Student: The target is a DUF5071 domain-containing protein from Bacilli: MGIEDLIPKDKFDDSHIDELNTIDKIEVIPILGTLLGWLKDPNWPVAQALFPVLPRFQFELIDHILEIFHSSDDIWKNEILLLMANFDKENIVILAPEIKRIMTNPTSGERLEGTVDYAKTLLDKFAL

The starting antibody Fv, numbered sequentially along each chain, is: VH: QVQLQESGPGLVKPSQTLSLTCSFSGFSLSTSYQRYGWIRQPSGKGLEWLAHIFWNDEKMYNPSLKSRLTISKDTSKNQVSLKITSVTAADTAVYFCAHGRYTEHRFDYWGQGTLVTVSS VL: DIQMTQSTSSLSASVGDRVTITCRASQSILLRLNWYQQKPGKAVKLLIYYASVLKSGVPSRFSGSGSGTDYTLTISSLQQEDFATYFCQQLLNYPLTFGQGTKLEIK

The predicted pose of the binder on its target:
Amino acid sequence: MGIEDLIPKDKFDDSHIDELNTIDKIEVIPILGTLLGWLKDPNWPVAQALFPVLPRFQFELIDHILEIFHSSDDIWKNEILLLMANFDKENIVILAPEIKRIMTNPTSGERLEGTVDYAKTLLDKFAL
Amino acid sequence: QVQLQESGPGLVKPSQTLSLTCSFSGFSLSTSYQRYGWIRQPSGKGLEWLAHIFWNDEKMYNPSLKSRLTISKDTSKNQVSLKITSVTAADTAVYFCAHGRYTEHRFDYWGQGTLVTVSS
Amino acid sequence: DIQMTQSTSSLSASVGDRVTITCRASQSILLRLNWYQQKPGKAVKLLIYYASVLKSGVPSRFSGSGSGTDYTLTISSLQQEDFATYFCQQLLNYPLTFGQGTKLEIK
Repeated sequence: MGIEDLIPKDKFDDSHIDELNTIDKIEVIPILGTLLGWLKDPNWPVAQALFPVLPRFQFELIDHILEIFHSSDDIWKNEILLLMANFDKENIVILAPEIKRIMTNPTSGERLEGTVDYAKTLLDKFAL
Repeated sequence: QVQLQESGPGLVKPSQTLSLTCSFSGFSLSTSYQRYGWIRQPSGKGLEWLAHIFWNDEKMYNPSLKSRLTISKDTSKNQVSLKITSVTAADTAVYFCAHGRYTEHRFDYWGQGTLVTVSS
Repeated sequence: DIQMTQSTSSLSASVGDRVTITCRASQSILLRLNWYQQKPGKAVKLLIYYASVLKSGVPSRFSGSGSGTDYTLTISSLQQEDFATYFCQQLLNYPLTFGQGTKLEIK
């Protein structure tokens, strides 16, 4: 199976997502940013199927996650913060400065969409 | 203050169609990024999610009931509706409508429920 | 489908007691779990979402915890108004599913 066959074709195409649990991580790296993009809208089967799978790649996702936190898509940030609750502490520590920035200096969108509450909950979970 | 009120027939005979309406006050259904759902509870039993409809008319149905369910909304009347065809005694329940934001994956506001009895 | 099991259907307690209500999912749900409170003839009330986040306006005596398949709702010091039925709900996958409920009764 080629790596392109793992990319969902639309928000309902969850047929190959479970295969990400067993494929060598290094083969998935080139598509991780694309896979994260599906979490922009968490209400559909693809996002729901990806949510339990993506923590396997938590270290490899760090740079993509930082780009998301610097974006204006606050719904996407919220889903990423929820995903990160399933990460190991060592990876949360790397991301902690940006999580703390959301708490202490939120954008107006981050206040409006409740992103501050998700960031607080995440820091409390990891005693940070 | 958002309030939801279910309205239904009370009593329905087997094989008929059950029609339910949820009326909103203090909130406009023209609001973007919203989710409206129907949940039911048979007497002494747990809650069963039936369907929800998004502000843009996209819909999700419980697969076990999908062939019998139709969810719709009417923004001019500020109402969400559910129809259940070919009812049996197993459809006897208290029916709740519920509402939450599209982005928050939960139902923050519920109605008080309306009892529907299916009896011959 | 993800089954949600509340193994205790009824639980007796007194005002002032600490109470825990448990909920188990048939597979890991990654903190995607809500707790609701139901009283007869009243609208159902959301208490806790994403396993541990307290909804605004809910008293701080309520808390949620857990991970993977096992989740708990805790009431640290019961009040008279807390006697109700409590439901968990998963929101990881469709169909959205609820636990059978735990009725908390006056001892």

Tutor: Every structure and outcome here is computed rather than measured, with each effect drawn from a comparison of predicted interfaces.

Student: Is binding to the target lower or higher after VH E104G + VL K55L?

Tutor: Much lower, by prediction. Neither original residue holds a steady contact with the target, yet the candidate cannot be placed on it reliably. Glycine may loosen CDR-H3, but the contacts do not explain the drop. The start remains the running best.

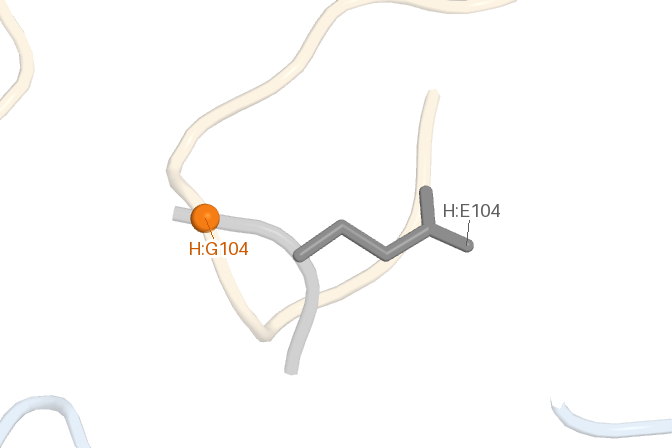
VH E104G, with the old side chain gray and the new one orange; target residues, blue in close-ups, are too distant to appear here. Dashes in these pictures mark polar contacts in a single prediction; the text counts only contacts that most of the models share.

Student: Does VL L92P leave the target bound more firmly than the running best does?

Tutor: No, it is modelled as less firmly bound. VL L92 in CDR-L3 rests against target F51, whereas the proline candidate has no dependable binding position. Proline may both remove that hydrophobic contact and distort the loop.

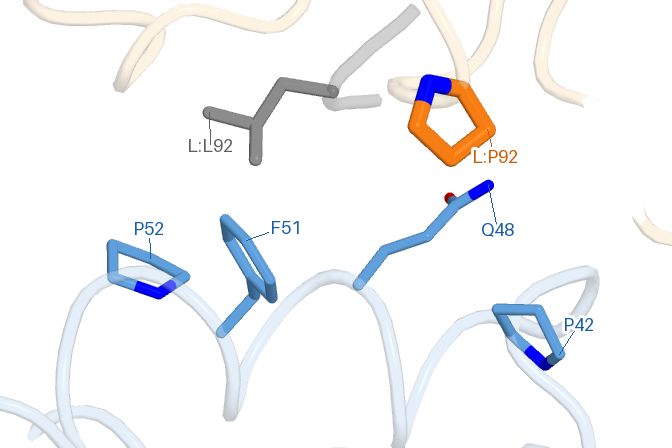
VL L92P, overlaid on the earlier design's pose, with target P42, Q48, F51 and P52.

Student: Is VH Y102R + VL L30N predicted to be the better binder?

Tutor: No, predicted far worse. VH Y102 in CDR-H3 hydrogen-bonds to target D41 and W44, while VL L30 in CDR-L1 lies against target F51, P52 and N86. The candidate's placement is too uncertain to read new contacts. Losing the ring, the hydrophobic leucine or both could be responsible.

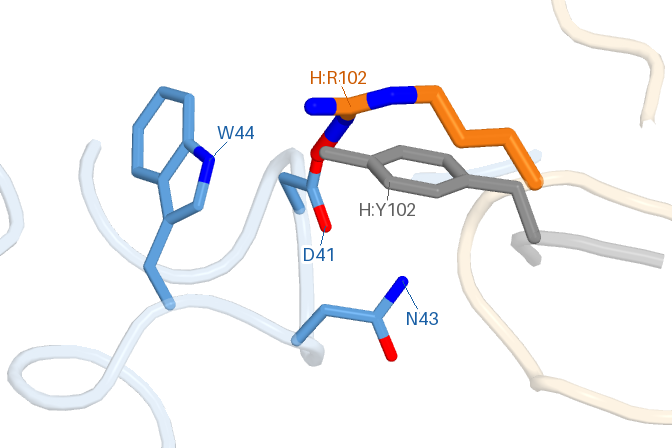
VH Y102R with target D41, N43 and W44.

Student: Does VH T103Y + VL L30F bind less or more avidly than the running best?

Tutor: Far more avidly, by prediction, and it becomes the running best. In CDR-H3, VH T103 touches only target I75, while tyrosine also reaches D41. VL F30 meets the same target F51, P52 and N86 as leucine. Elsewhere, VH H105 gains a hydrogen bond to the backbone of target P42, and VL L31 meets target A85. The larger rings probably fill the interface better, though their contributions cannot be separated here.

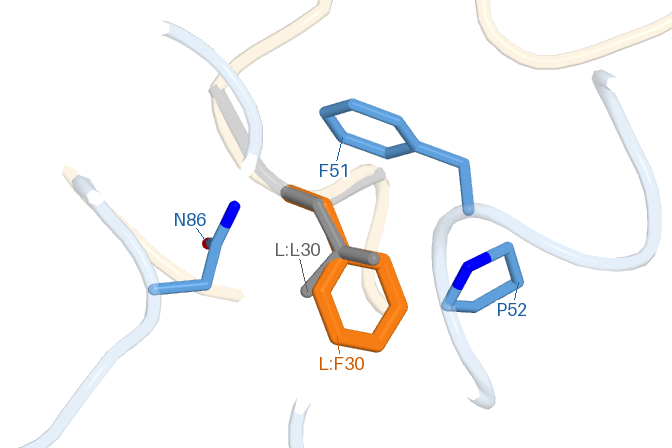
VL L30F with target F51, P52 and N86.

Student: What is the predicted consequence of VL N93K + VL L96W for target engagement?

Tutor: Probably stronger engagement, so both CDR-L3 mutations carry forward. VL N93 lies against target Q48, which lysine only grazes. VL L96 has no stable contact, and tryptophan just brushes that same glutamine. These faint contacts hardly explain the gain, which may be indirect: VH Y103 now meets target P42, and the VL Y94 backbone hydrogen-bonds to target Q48. Meanwhile, packing is lost between VH H105 and target N43, and between VL Y49 and target Y118.

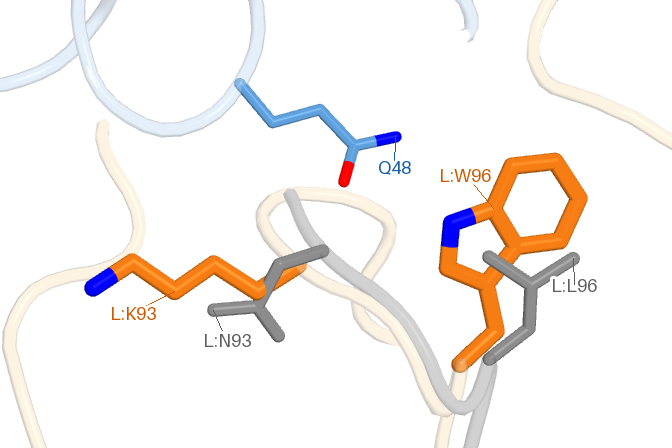
VL N93K + VL L96W with target Q48.

Student: Does VH R35Y + VH E58Y strengthen binding?

Tutor: No, predicted binding gets much weaker. VH R35 in CDR-H1 hydrogen-bonds to target N43, while its replacement finds no steady partner. VH E58 in CDR-H2 forms a salt bridge with target K11 and leans on W44; tyrosine meets target F12 instead. Target W44 also loses its contacts with VH F54, M60 and Y102. The pair seems to undo both a charge match and the cradle around that tryptophan.

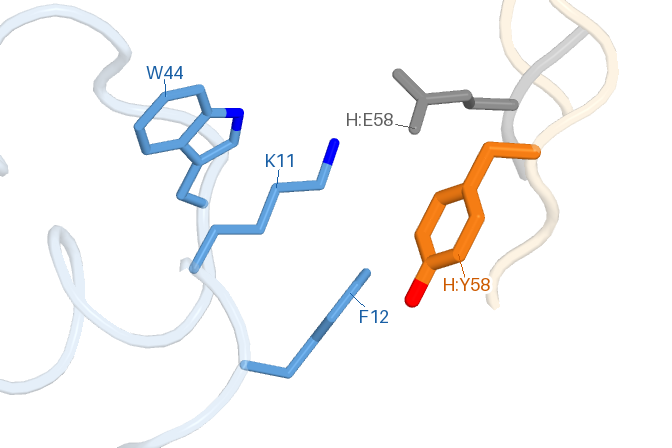
VH E58Y with target K11, F12 and W44.

Student: Is binding lower or higher after VH R35N + VL Y50F?

Tutor: Neither; it is predicted to be essentially the same, and the running best stays. VH N35 lacks arginine's bond to target N43, and VH H105 loses its hydrogen bonds to target P42 and N43. In CDR-L2, VL Y50 touches target L82, while phenylalanine adds F51 and A85. Either those bonds matter little, or the extra hydrophobic contact offsets their loss.

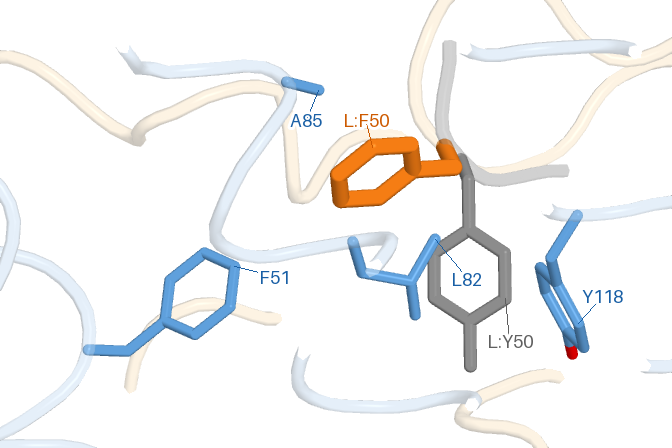
VL Y50F with target F51, L82, A85 and Y118.

Student: I'm curious whether VL F30M leaves the target bound more firmly.

Tutor: No, just as firmly in the prediction, so phenylalanine stays. Both residues sit against target F51, P52 and N86, and both bond to N86 through their backbone. This patch appears to accept a large hydrophobic side chain with or without a ring.

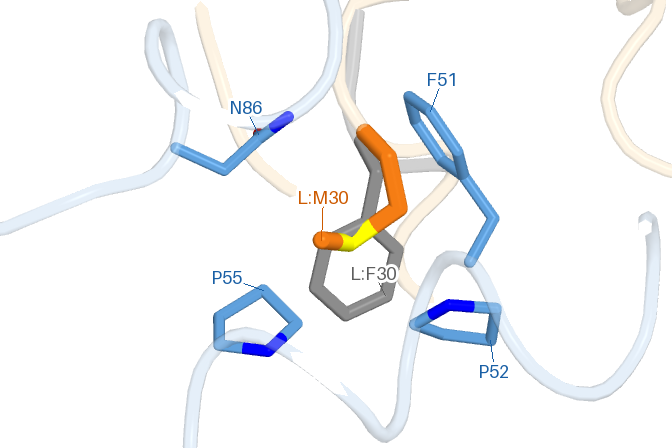
VL F30M with target F51, P52, P55 and N86.

Student: Is VL Y50R + VL Y94F predicted to be the better binder here?

Tutor: No, predicted worse. VL R50 keeps tyrosine's contact with target L82 and adds packing and a hydrogen bond to target Y118. In CDR-L3, VL F94 still touches target Q48, but loses the hydrogen bonds to Q48 and the target N43 backbone. The missing hydroxyl is a plausible cause, though placing arginine's charge beside a leucine may also cost something.

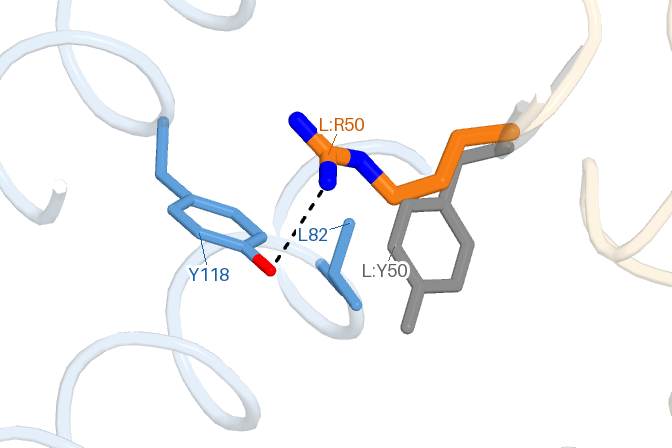
VL Y50R with target L82 and Y118.

Student: Does VH Y102W bind less or more avidly than the running best?

Tutor: Less avidly, as modelled. Tryptophan lies against target D41 and I75 and keeps the backbone bond to target N43, but tyrosine's hydrogen bonds to target D41 and W44 disappear. VH H105 also loses its bond to target N43. The bulkier ring seems poorly matched to this polar loop.

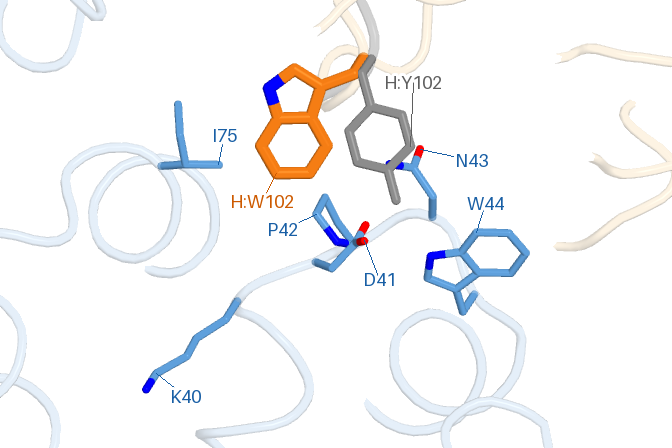
VH Y102W with target D41, N43, W44 and I75.

Student: Predict the consequence of VH Y103F for target engagement.

Tutor: Probably no change in predicted engagement, and tyrosine is retained. Either ring covers target D41, P42 and I75. That suggests the ring does the work at this position, with little help from the hydroxyl.

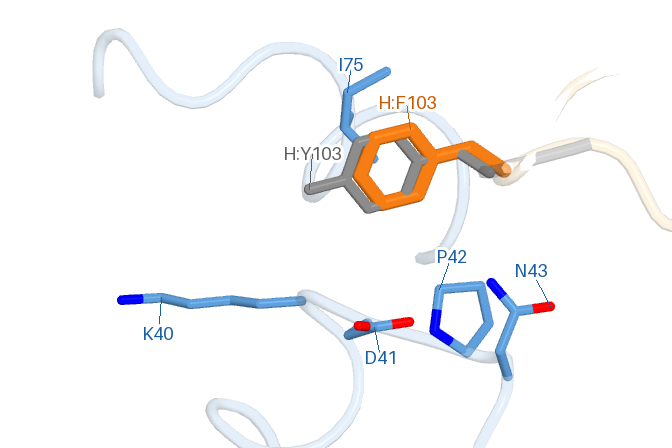
VH Y103F with target D41, P42 and I75.

Student: Does VH H105L strengthen binding?

Tutor: Yes, it strengthens predicted binding and joins the running best. This CDR-H3 histidine rests on target P42 and hydrogen-bonds to its backbone and to target N43. Leucine keeps only the packing, and VH Y103 loses touch with target P42. The contacts alone do not explain the gain. Perhaps leucine suits the nonpolar proline ring, while histidine's bonds barely repay the cost of shedding water.

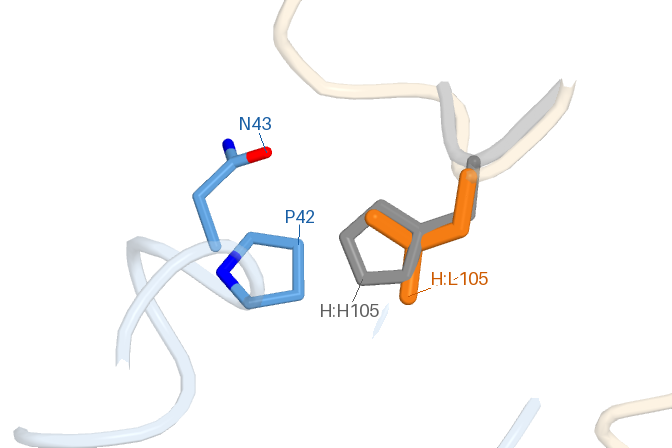
VH H105L with target P42 and N43.

Student: Is binding lower or higher after VH Y102H?

Tutor: Neither; the prediction is essentially the same, so tyrosine stays. Histidine keeps the hydrogen bond to target D41 and the backbone bond to target N43, and trades the bond to target W44 for another to N43. Since tryptophan loses the D41 bond and fares worse, a modest ring able to make it may be what counts.

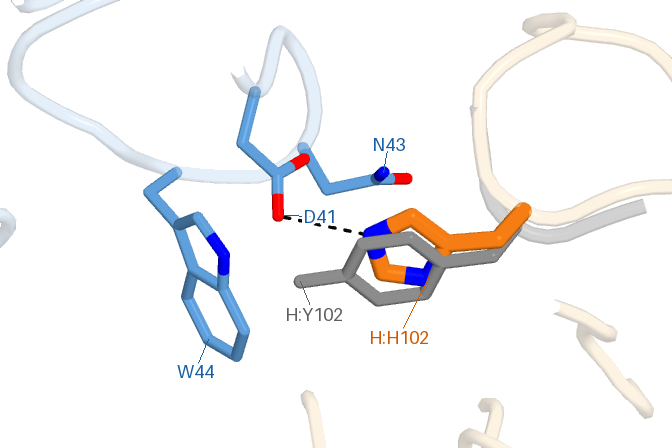
VH Y102H with target D41, N43 and W44.

Student: Does VL F30L + VL K93N hold the target more firmly than the running best does?

Tutor: No, less firmly, by prediction. Both mutations restore starting residues. Leucine keeps phenylalanine's contacts with target F51, P52 and N86, and asparagine grazes target Q48 as lysine does. VL L92 even gains contact with target F51, so the contacts offer no clear cause. Leucine may fill its patch less fully, but the lysine could matter too.

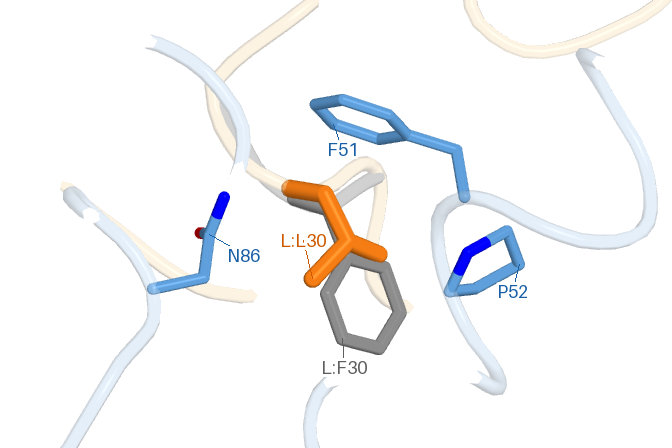
VL F30L with target F51, P52 and N86.

Student: Is VL L31F predicted to be the better binder?

Tutor: No, predicted comparable, and leucine stays. This CDR-L1 leucine touches target A85, while phenylalanine extends to N86 and K125 as well. VL Y49 and Y50 gain contact with target Y118, but the VL F30 backbone loses its bond to target N86. The gains and the loss may cancel.

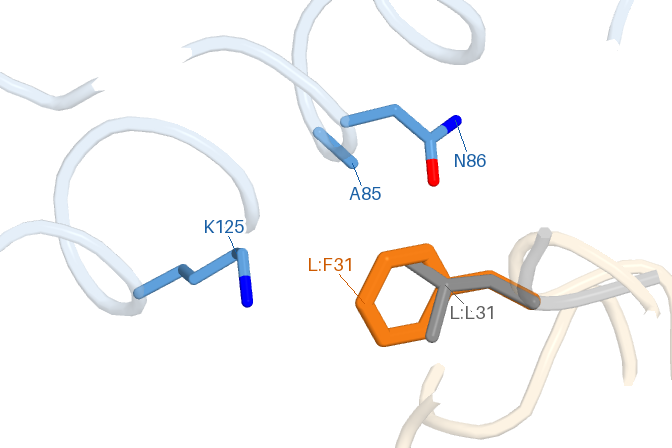
VL L31F with target A85, N86 and K125.

Student: Does VL L31P + VL L92R bind less or more avidly than the running best?

Tutor: Far less avidly, as computed. VL P31 gives up target A85 and only skims N86, while VL R92 meets target P52 as leucine does. VL Y49 gains target Y118, but VL F30 loses its backbone bond to target N86, and VL Y94 loses its backbone bond to target Q48 and its packing against N43. Proline may bend CDR-L1, and arginine may suit the hydrophobic patch poorly; either could drive the loss.

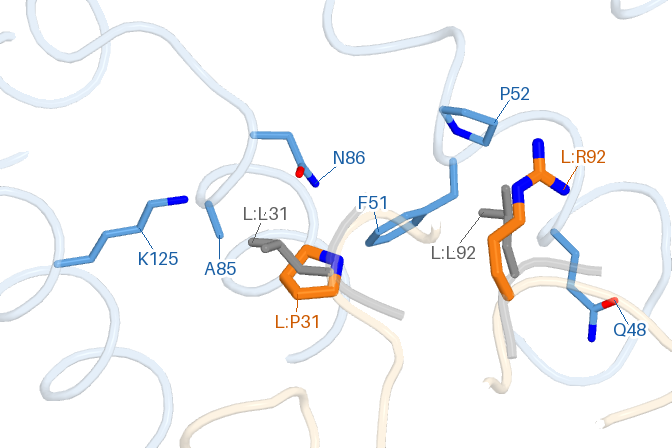
VL L31P + VL L92R with target Q48, F51, P52, A85 and N86.

Student: Which design comes out best overall?

Tutor: The one carrying VH T103Y + VH H105L + VL L30F + VL N93K + VL L96W. It is predicted to bind far better than the start, and its interface is modelled with confidence.

Its sequence is: VH: QVQLQESGPGLVKPSQTLSLTCSFSGFSLSTSYQRYGWIRQPSGKGLEWLAHIFWNDEKMYNPSLKSRLTISKDTSKNQVSLKITSVTAADTAVYFCAHGRYYELRFDYWGQGTLVTVSS VL: DIQMTQSTSSLSASVGDRVTITCRASQSIFLRLNWYQQKPGKAVKLLIYYASVLKSGVPSRFSGSGSGTDYTLTISSLQQEDFATYFCQQLLKYPWTFGQGTKLEIK

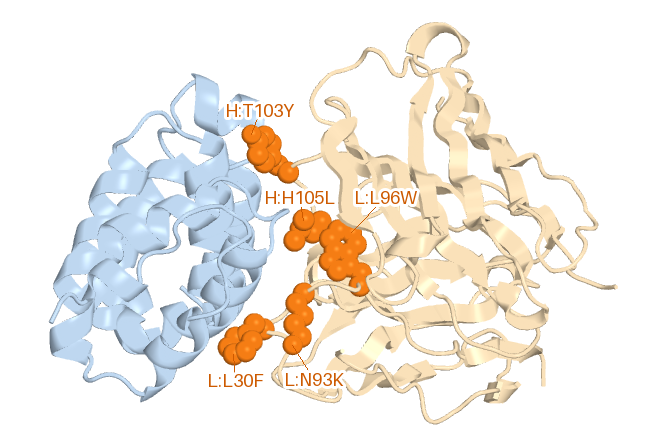
The whole final complex, with the target pale blue, the binder pale orange and side chains that differ from the start as orange spheres.

Student: What does this target want from a binder?

Tutor: Around the target loop from D41 to W44, the predictions favor tyrosine or histidine at VH 102 to bond with target D41, tyrosine or phenylalanine at VH 103, and leucine over histidine at VH 105. The favored design also surrounds target W44 with VH F54, E58 and M60, pairing that glutamate with target K11.

On the target helices, they favor hydrophobic side chains: phenylalanine or methionine at VL 30, leucine or phenylalanine at VL 31, and leucine at VL 92. VL Y50 and Y94 supply packing and hydrogen bonds, and VL R32, never varied, pairs with target E79. VL K93 and W96 are favored together, with their separate roles unresolved.

The predictions argue against proline at VL 92 and tryptophan at VH 102. From paired mutations only, they also caution against tyrosines at VH 35 and 58, glycine at VH 104, arginine at VH 102 or VL 92, asparagine at VL 30 and proline at VL 31.